Side-chain swaps in a minibinder against a general stress protein 17M-like domain

The binder covers a mostly helical surface of a general stress protein 17M-like domain-containing protein from Bacillaceae, where nonpolar side chains lie among lysines and acidic residues. Every structure and binding outcome here comes from computational prediction, not measurement.

Target sequence: MALQNHPFISADAFVMNKSDVITAVKAYLKHEGYETGSAGEIEGVDLTAANEYHTLFIAAQGNISELEDDLASGNKDDFCKQFVDLLSSHEKNPAKTLVLANPDTPLNRKKTEKIKQALDDLRIVRFWVKEDGSIEWD

Starting binder, 85 residues: SEEEFEKYVKKMSPEDQAEAKKLLAAEEKQQAKLSPERQEKAQKKIEEFMKELFESLKERGIKLGGKTFIIVLKVIFILALEDDD

The predicted pose of the binder on its target:
């Protein structure tokens, strides 16, 4: 029997690694009619997607590492790294739509809400990955 | 740190330099409204973010345009004032 989420923890603290975030985003975009591709050697981009009208550069983060090495480094400012990485793509490709993909947790939502205008000024779309793998975007 | 910030800002256009200084002044004004403990925490967050930023830019060989750097400063300053609740 799989362990159930604890009611006192799981509501705000579900975890998803980066690979799971990428998988969910890829599935969503394919369902929406995009052709997905690897980022190749584009620094700071984990996934590309395109349809007739749009090309998306997606930077994804989980809220837990697949390898336990984040414990030593302190994973406190992974948003800063994700943000800077995606901005380097913006500097080189200002006409592309940039996407930050993150697990939909209250912590991530609160942080993004405070900087929503800055993200909009940079034309950065947010993909929110639910525990069940579904996507909400804004 | 302020020294690294000023070195980076000096390479920007005069218009962008003025905007960066305006943002710094506004951040200091907002921090002055906080308790001493929260002021120290906010300043530490800014220092950590700026360190991560400059290390990542150097590692990748990237220079941000002045307008993008200004937006990044806004993000860092907003997040530094965030209450950790």
């Amino acid at each position: 029997m799989a362990l159930q989420n604890h009611p006192f923890i799981s509501a705000d603290a579900f975890v998803m690694n980066k690979s799971d975030v990428i998988t969910a985003v890829k599935a969503y975009l394919k369902h929406e009619g995009y052709e997905t591709g690897s980022a190749g050697e584009i620094e700071g981009v984990d996934l590309t997607a395109a349809n007739e009208y749009h090309t998306l550069f997606i930077a994804a983060q989980g809220n837990i590492s697949e390898l336990e090495d984040d414990l030593a480094s302190g994973n406190k400012d992974d948003f800063c790294k994700q943000f800077v990485d995606l901005l380097s793509s913006h500097e080189k490709n200002p006409a592309k739509t940039l996407v930050l993909a993150n697990p939909d947790t209250p912590l991530n939502r609160k942080k993004t809400e405070k900087i929503k205008q800055a993200l909009d000024d940079l034309r950065i779309v947010r993909f929110w990955v639910k525990e069940d793998g579904s996507i909400e975007w804004d | 740190s302020e020294e690294e910030f000023e070195k980076y800002v000096k390479k920007m256009s005069p218009e962008d330099q003025a905007e960066a200084k305006k943002l710094l002044a506004a951040e200091e004004k907002q921090q002055a409204k906080l308790s001493p403990e929260r002021q120290e925490k906010a300043q530490k967050k800014i220092e950590e973010f700026m360190k991560e930023l400059f290390e990542s830019l150097k590692e990748r060989g990237i220079k941000l345009g002045g307008k993008t750097f200004i937006i990044v400063l806004k993000v860092i300053f907003i997040l530094a004032l965030e209450d950790d609740d």

Swaps are always in the binder. Each mutant is compared with the baseline, the best design so far, and its swaps are kept only if it becomes the new baseline.

Glu52His/Leu64His/Ile71Phe alters Glu52, which grazes target Cys80; Leu64, which grazes target Leu87 and Glu91; and Ile71, which rests on target Ala118 and Leu122. It is predicted to reduce affinity sharply. No reliable complex emerges, though crowding by the Phe71 ring is one possible cause.

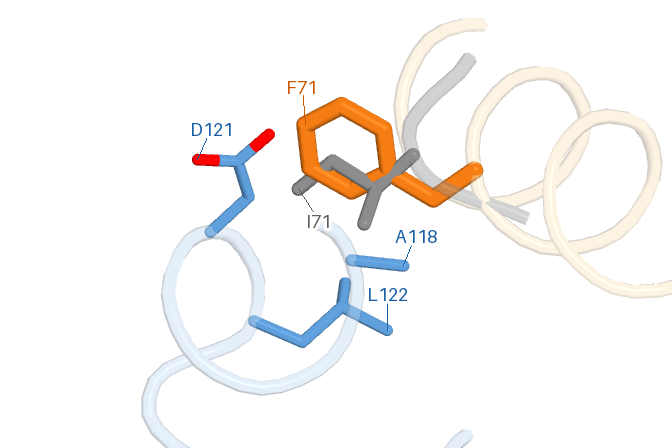
Ile71Phe beside target Ala118, Asp121 and Leu122, with the old side chain gray, the new one orange and target residues blue. Each close-up shows one of several predicted models, with close polar atoms joined by dashes; only those that persist from model to model count as bonds in the text.

In Arg60Glu/Ile71Lys/Val75Leu, the original Arg60 forms salt bridges with target Glu43 and Asp85, while Ile71 and Val75 cover the target's nonpolar patch, Val75 touching Phe83 and Ile115. The mutant should bind far less avidly. Its pose is uncertain, but an acid facing acids and a lysine on nonpolar surface are both plausible liabilities.

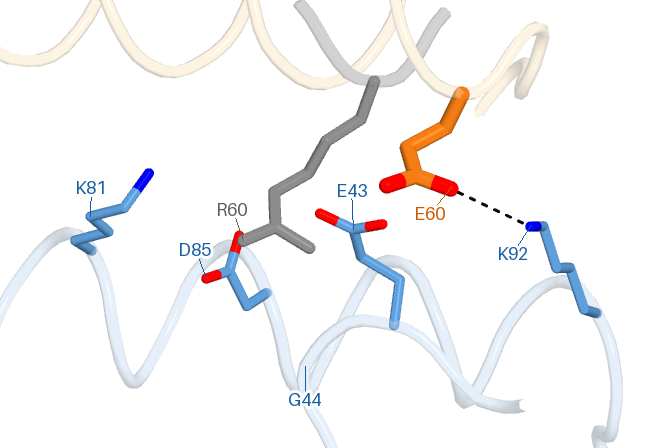
Arg60Glu with target Glu43, Lys81, Asp85 and Lys92.

Phe49Arg/Arg60Leu/Gly65Thr replaces the ring on target Cys80, the salt-bridging arginine, and a loop glycine whose backbone hydrogen-bonds to target Glu91. The computed outcome is a decline in binding. Without a dependable model, the loss cannot be traced to one swap.

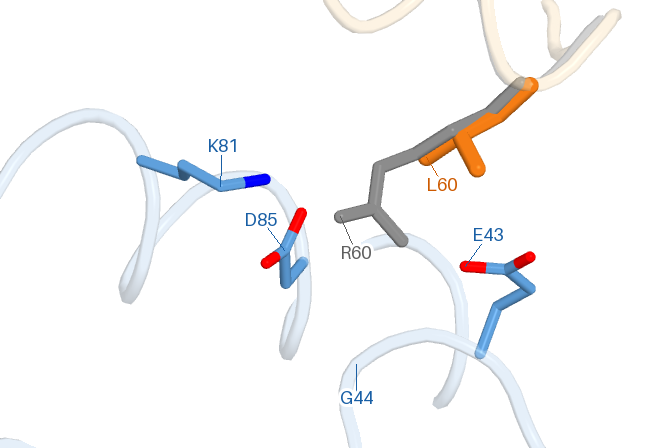
Arg60Leu, overlaid on the earlier design's pose, near target Glu43, Lys81 and Asp85.

Phe49Leu/Ile62His/Ile71Val changes binder residues lying against target Cys80, Ser88 and the Ala118/Leu122 pair, respectively. Predicted affinity falls. The placement is unresolved; smaller or more polar side chains may cover these spots less well.

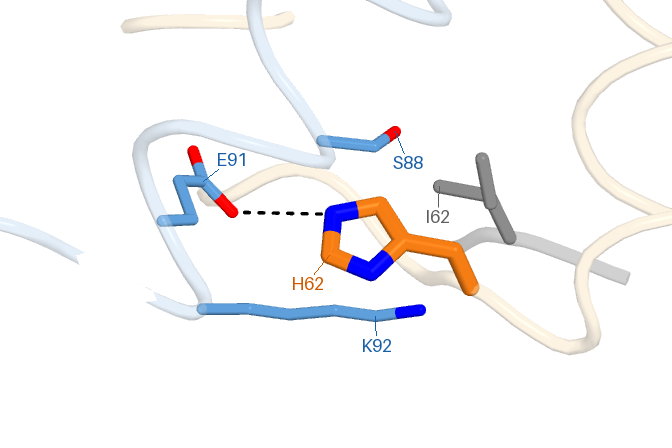
Ile62His with target Ser88, Glu91 and Lys92.

Phe49Leu/Leu64Ala/Ile71Val repeats two of those swaps and shortens the loop leucine near target Leu87 and Glu91. Modelled binding goes down steeply. No firm pose results, but all three swaps remove nonpolar bulk, which the interface may need.

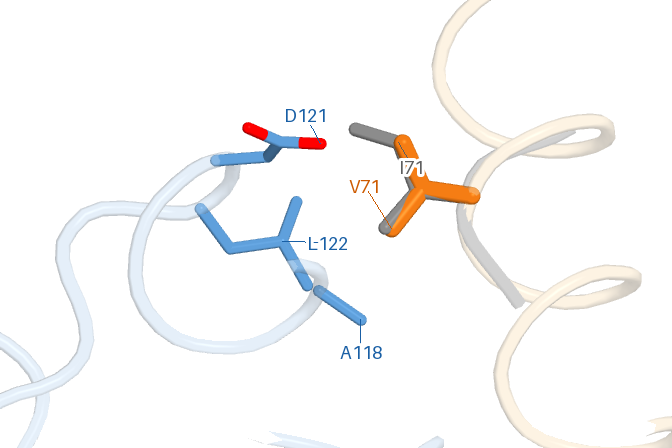
Ile71Val with target Ala118, Asp121 and Leu122.

Arg60Trp/Ile71Tyr/Val72Leu puts aromatics in place of the salt-bridging arginine and the isoleucine on target Ala118 and Leu122, and enlarges a valine that skims target Phe83 and Leu87. The predicted effect is strongly unfavorable. The complex is poorly defined. Larger, smaller and charged replacements for Ile71 have now all accompanied losses, suggesting a close fit, although none is tested alone.

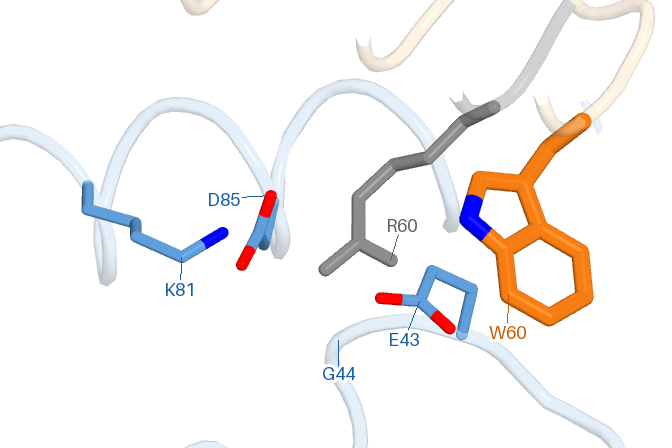
Arg60Trp with target Glu43, Lys81 and Asp85.

Phe49Lys/Arg60Lys places lysines where the binder meets target Cys80 and the acids Glu43 and Asp85. It is predicted to reduce affinity. Lys49 still touches target Cys80 and Lys60 keeps the salt bridges, but binder Leu79 loses target Ile115. Weaker nonpolar packing may be the cost.

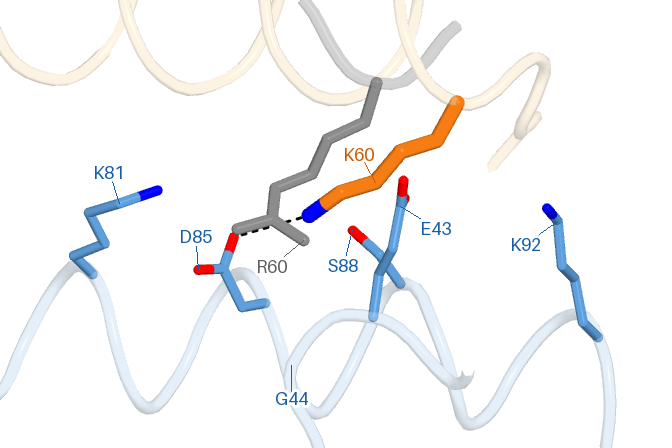
Arg60Lys with target Glu43, Asp85 and neighboring residues.

Glu48Arg/Val72Ile/Asp83Glu involves Glu48, close to the like-charged target Asp77; Val72, at the edge of target Phe83 and Leu87; and Asp83, which has no stable partner. The mutant should bind less avidly. It yields no trustworthy pose, and the old contacts do not explain the loss.

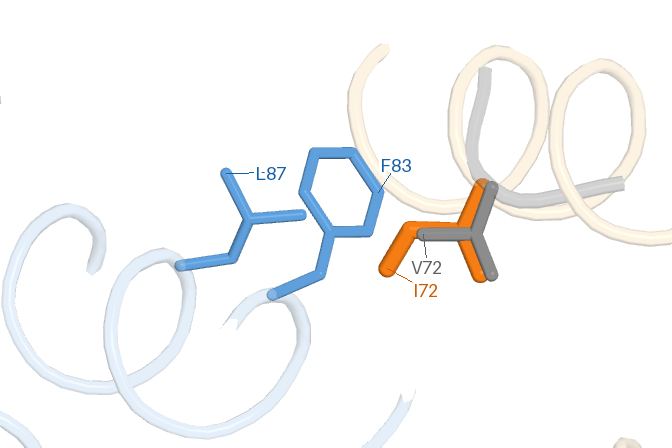
Val72Ile with target Phe83 and Leu87.

Glu52Tyr/Glu82Ile replaces two glutamates, one brushing target Cys80 and the other lying against target Lys114. The computed outcome is a large improvement, and this mutant becomes the baseline. Tyr52 spreads over target Lys81, Val84 and Asp85, hydrogen-bonding to the last, while Ile82 lies against target Lys111 and Lys114. Binder Glu48 also gains a salt bridge to target Lys81, and binder Leu79 reaches target Cys80. Both swaps probably help by burying more surface, including the hydrocarbon stems of the lysines.

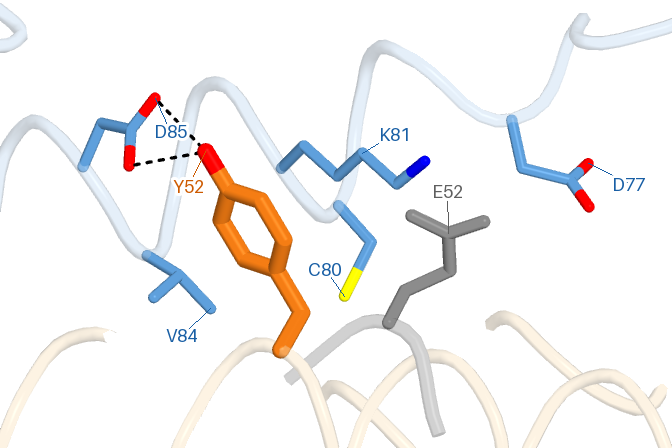
Glu52Tyr with target Cys80, Lys81, Val84 and Asp85.

Lys45Asp/Ser56Trp/Ile82Trp alters Lys45, marginally touching target Asp77; Ser56, just reaching target Val84, Asp85 and Ser88; and the new isoleucine. Predicted affinity falls sharply. No credible pose is found. The tryptophans may be too large, or Asp45 may repel target Asp77.

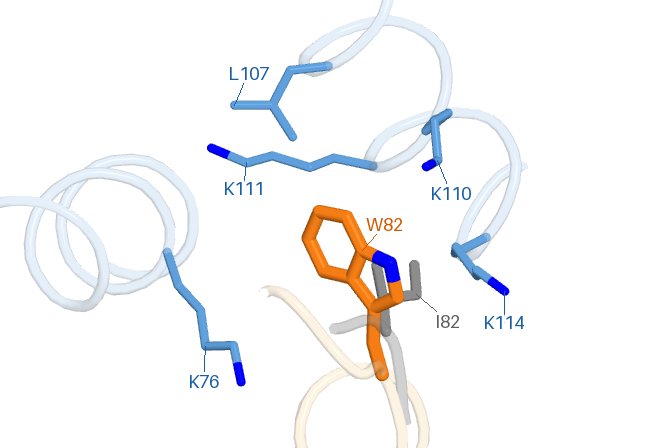
Ile82Trp with target Leu107, Lys110, Lys111 and Lys114.

Glu59Lys/Gly65Ser/Ile78Thr changes a glutamate near the like-charged target Glu43, a glycine now without steady contact, and an isoleucine on target Lys114 and Ile115. Modelled binding goes up, and all three swaps carry forward. Lys59 forms a salt bridge with target Glu43, Ser65 has no lasting partner, and Thr78 keeps the isoleucine's contacts. Binder Ser56 gains a hydrogen bond to target Ser88. Turning repulsion into attraction at position 59 is the likeliest explanation.

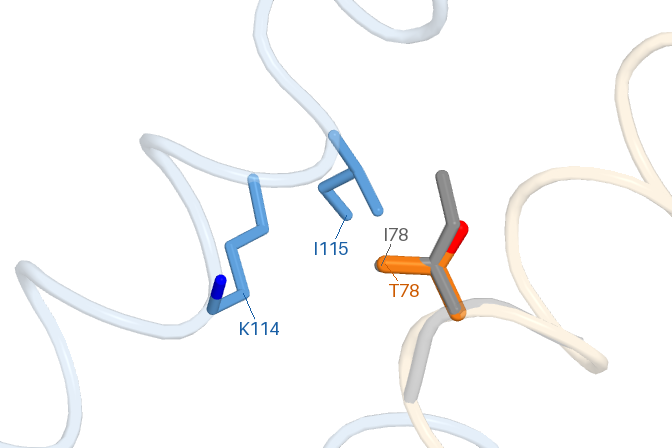
Ile78Thr with target Lys114 and Ile115.

In Glu3Lys/Leu57Val/Gly61Lys, only Leu57 originally reaches the target, touching Ser88 lightly. The predicted effect is roughly neutral, so the baseline stands. None of the new residues makes steady contact, and binder Ser56 loses its bond to target Ser88. These positions appear peripheral.

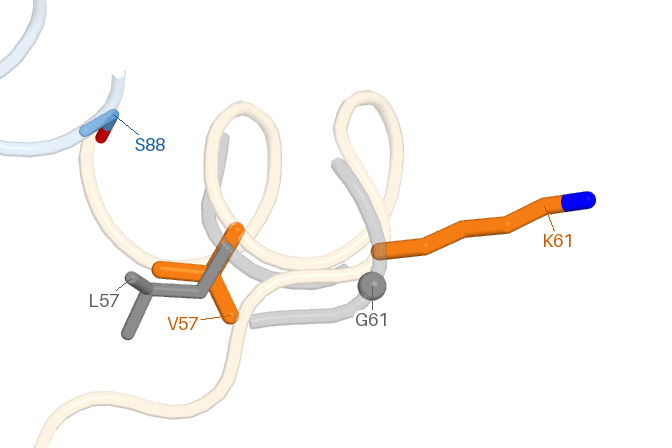
Leu57Val and Gly61Lys with target Ser88.

Arg60Pro/Val72Ala removes an arginine that now touches target Glu43 and Ser88 and hydrogen-bonds to target Glu43, Asp85 and Lys92, along with a valine resting on target Phe83. It is predicted to roughly preserve affinity and is not kept. Pro60 only grazes target Lys92, and Ala72 only skims target Phe83 and Leu87. Binder Thr68 gains packing and a hydrogen bond with target Glu91, while binder Ile62 leaves that residue and the Ser56 bond to target Ser88 disappears. Arg60 thus seems dispensable here, perhaps because Lys59 now offers a positive charge nearby.

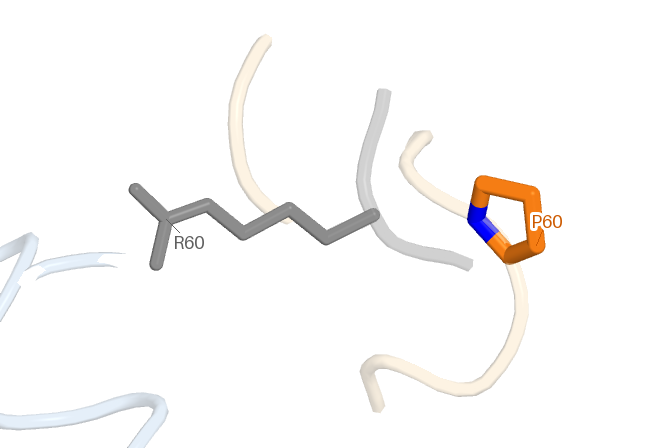
Arg60Pro, with the old binder overlaid on the new pose and no target residue close enough to draw.

Phe49Tyr/Tyr52Leu/Leu64Phe changes the ring on target Cys80, the tyrosine spanning target Lys81, Val84 and Asp85, and the leucine against target Glu91. The mutant should bind more avidly, and it becomes the baseline. Tyr49 stays on target Cys80, Leu52 retains only target Lys81, and Phe64 covers target Leu87, Ser88 and Glu91. Binder Ser56 picks up a hydrogen bond to target Asp85, while binder Glu48 loses its salt bridge and Arg60 its bond to the target Asp85 backbone. The broader reach of Phe64 may outweigh these losses, and tyrosine at 52 is apparently not essential.

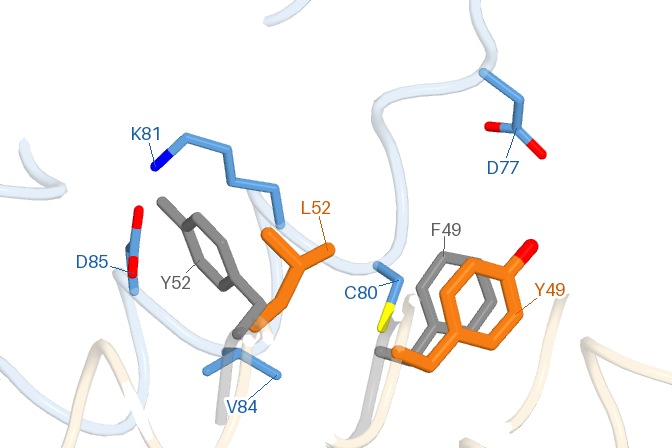
Tyr52Leu and Phe49Tyr with target Cys80, Lys81, Val84 and Asp85.

Lys59Gly/Ile76Ser removes the lysine paired with target Glu43 and an isoleucine at the fringe of target Cys80. The computed outcome is a severe decline in binding. No convincing pose remains. Losing the salt bridge could contribute, as could destabilization of the binder's helices.

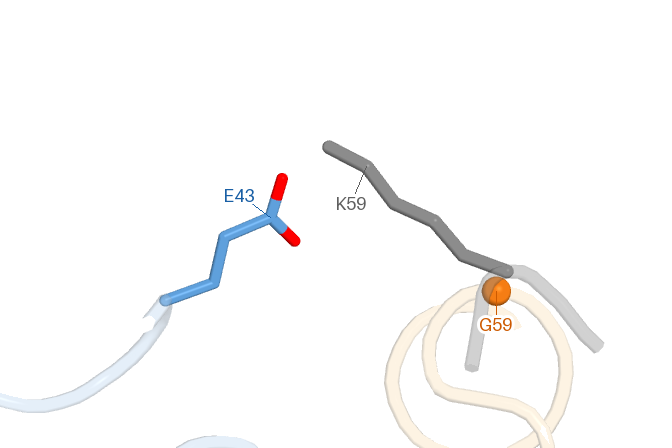
Lys59Gly, overlaid on the earlier design's pose, near target Glu43.

Lys63Arg/Phe64Lys/Ile76Ala alters a lysine just reaching target Glu91, the ring over target Leu87, Ser88 and Glu91, and again the isoleucine near target Cys80. Predicted affinity falls sharply. The arrangement is uncertain. Loss of the ring is a plausible cause, but this mutant and the previous one both shrink Ile76, which may support the binder's fold.

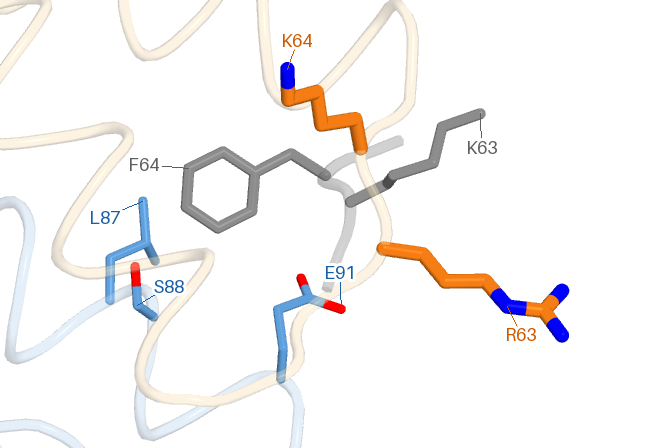
Phe64Lys and Lys63Arg, overlaid on the earlier design's pose, with target Leu87, Ser88 and Glu91.

The best design overall carries Phe49Tyr/Glu52Leu/Glu59Lys/Leu64Phe/Gly65Ser/Ile78Thr/Glu82Ile. It has a confidently modelled interface and is predicted to bind far better than the starting binder.

Final sequence: SEEEFEKYVKKMSPEDQAEAKKLLAAEEKQQAKLSPERQEKAQKKIEEYMKLLFESLKKRGIKFSGKTFIIVLKVIFTLALIDDD

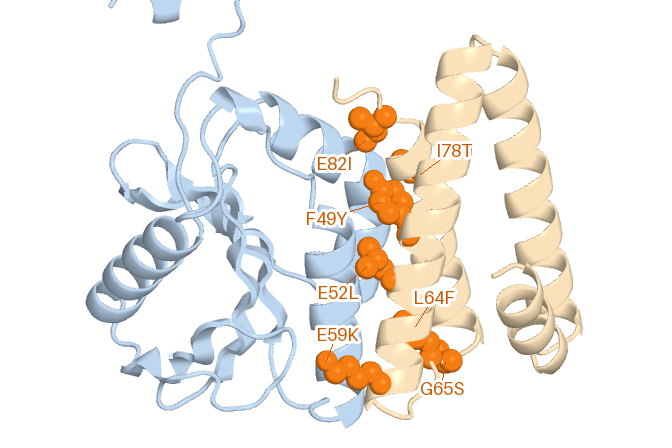
The final complex, with the target pale blue, the binder pale orange and side chains that differ from the start as orange spheres.

The predictions favor nonpolar coverage of the target's helices, with complementary charge at the edge. Binder Ile71, Val75 and Leu79 cover target Ala118, Leu122, Phe83, Ile115 and Phe79, and these medium aliphatic side chains are best retained. Aromatics suit binder position 49, on target Cys80, and position 64, over target Leu87, Ser88 and Glu91. Uncharged residues that pack against the target's lysines appear preferable to glutamate: leucine or tyrosine at binder 52, and isoleucine at 82. The favored designs place lysine at binder 59, facing target Glu43, and keep a small serine at 56, hydrogen-bonded to target Asp85 and Ser88. Binder positions 3, 57, 60, 61 and 72 tolerate some change in the improved background.

The predictions argue against acids facing target Glu43, tryptophan at binder 56 or 82, lysine at 49, 64 or 71, and shrinking Ile76. Because every mutant combines swaps, these preferences for individual positions remain inferences.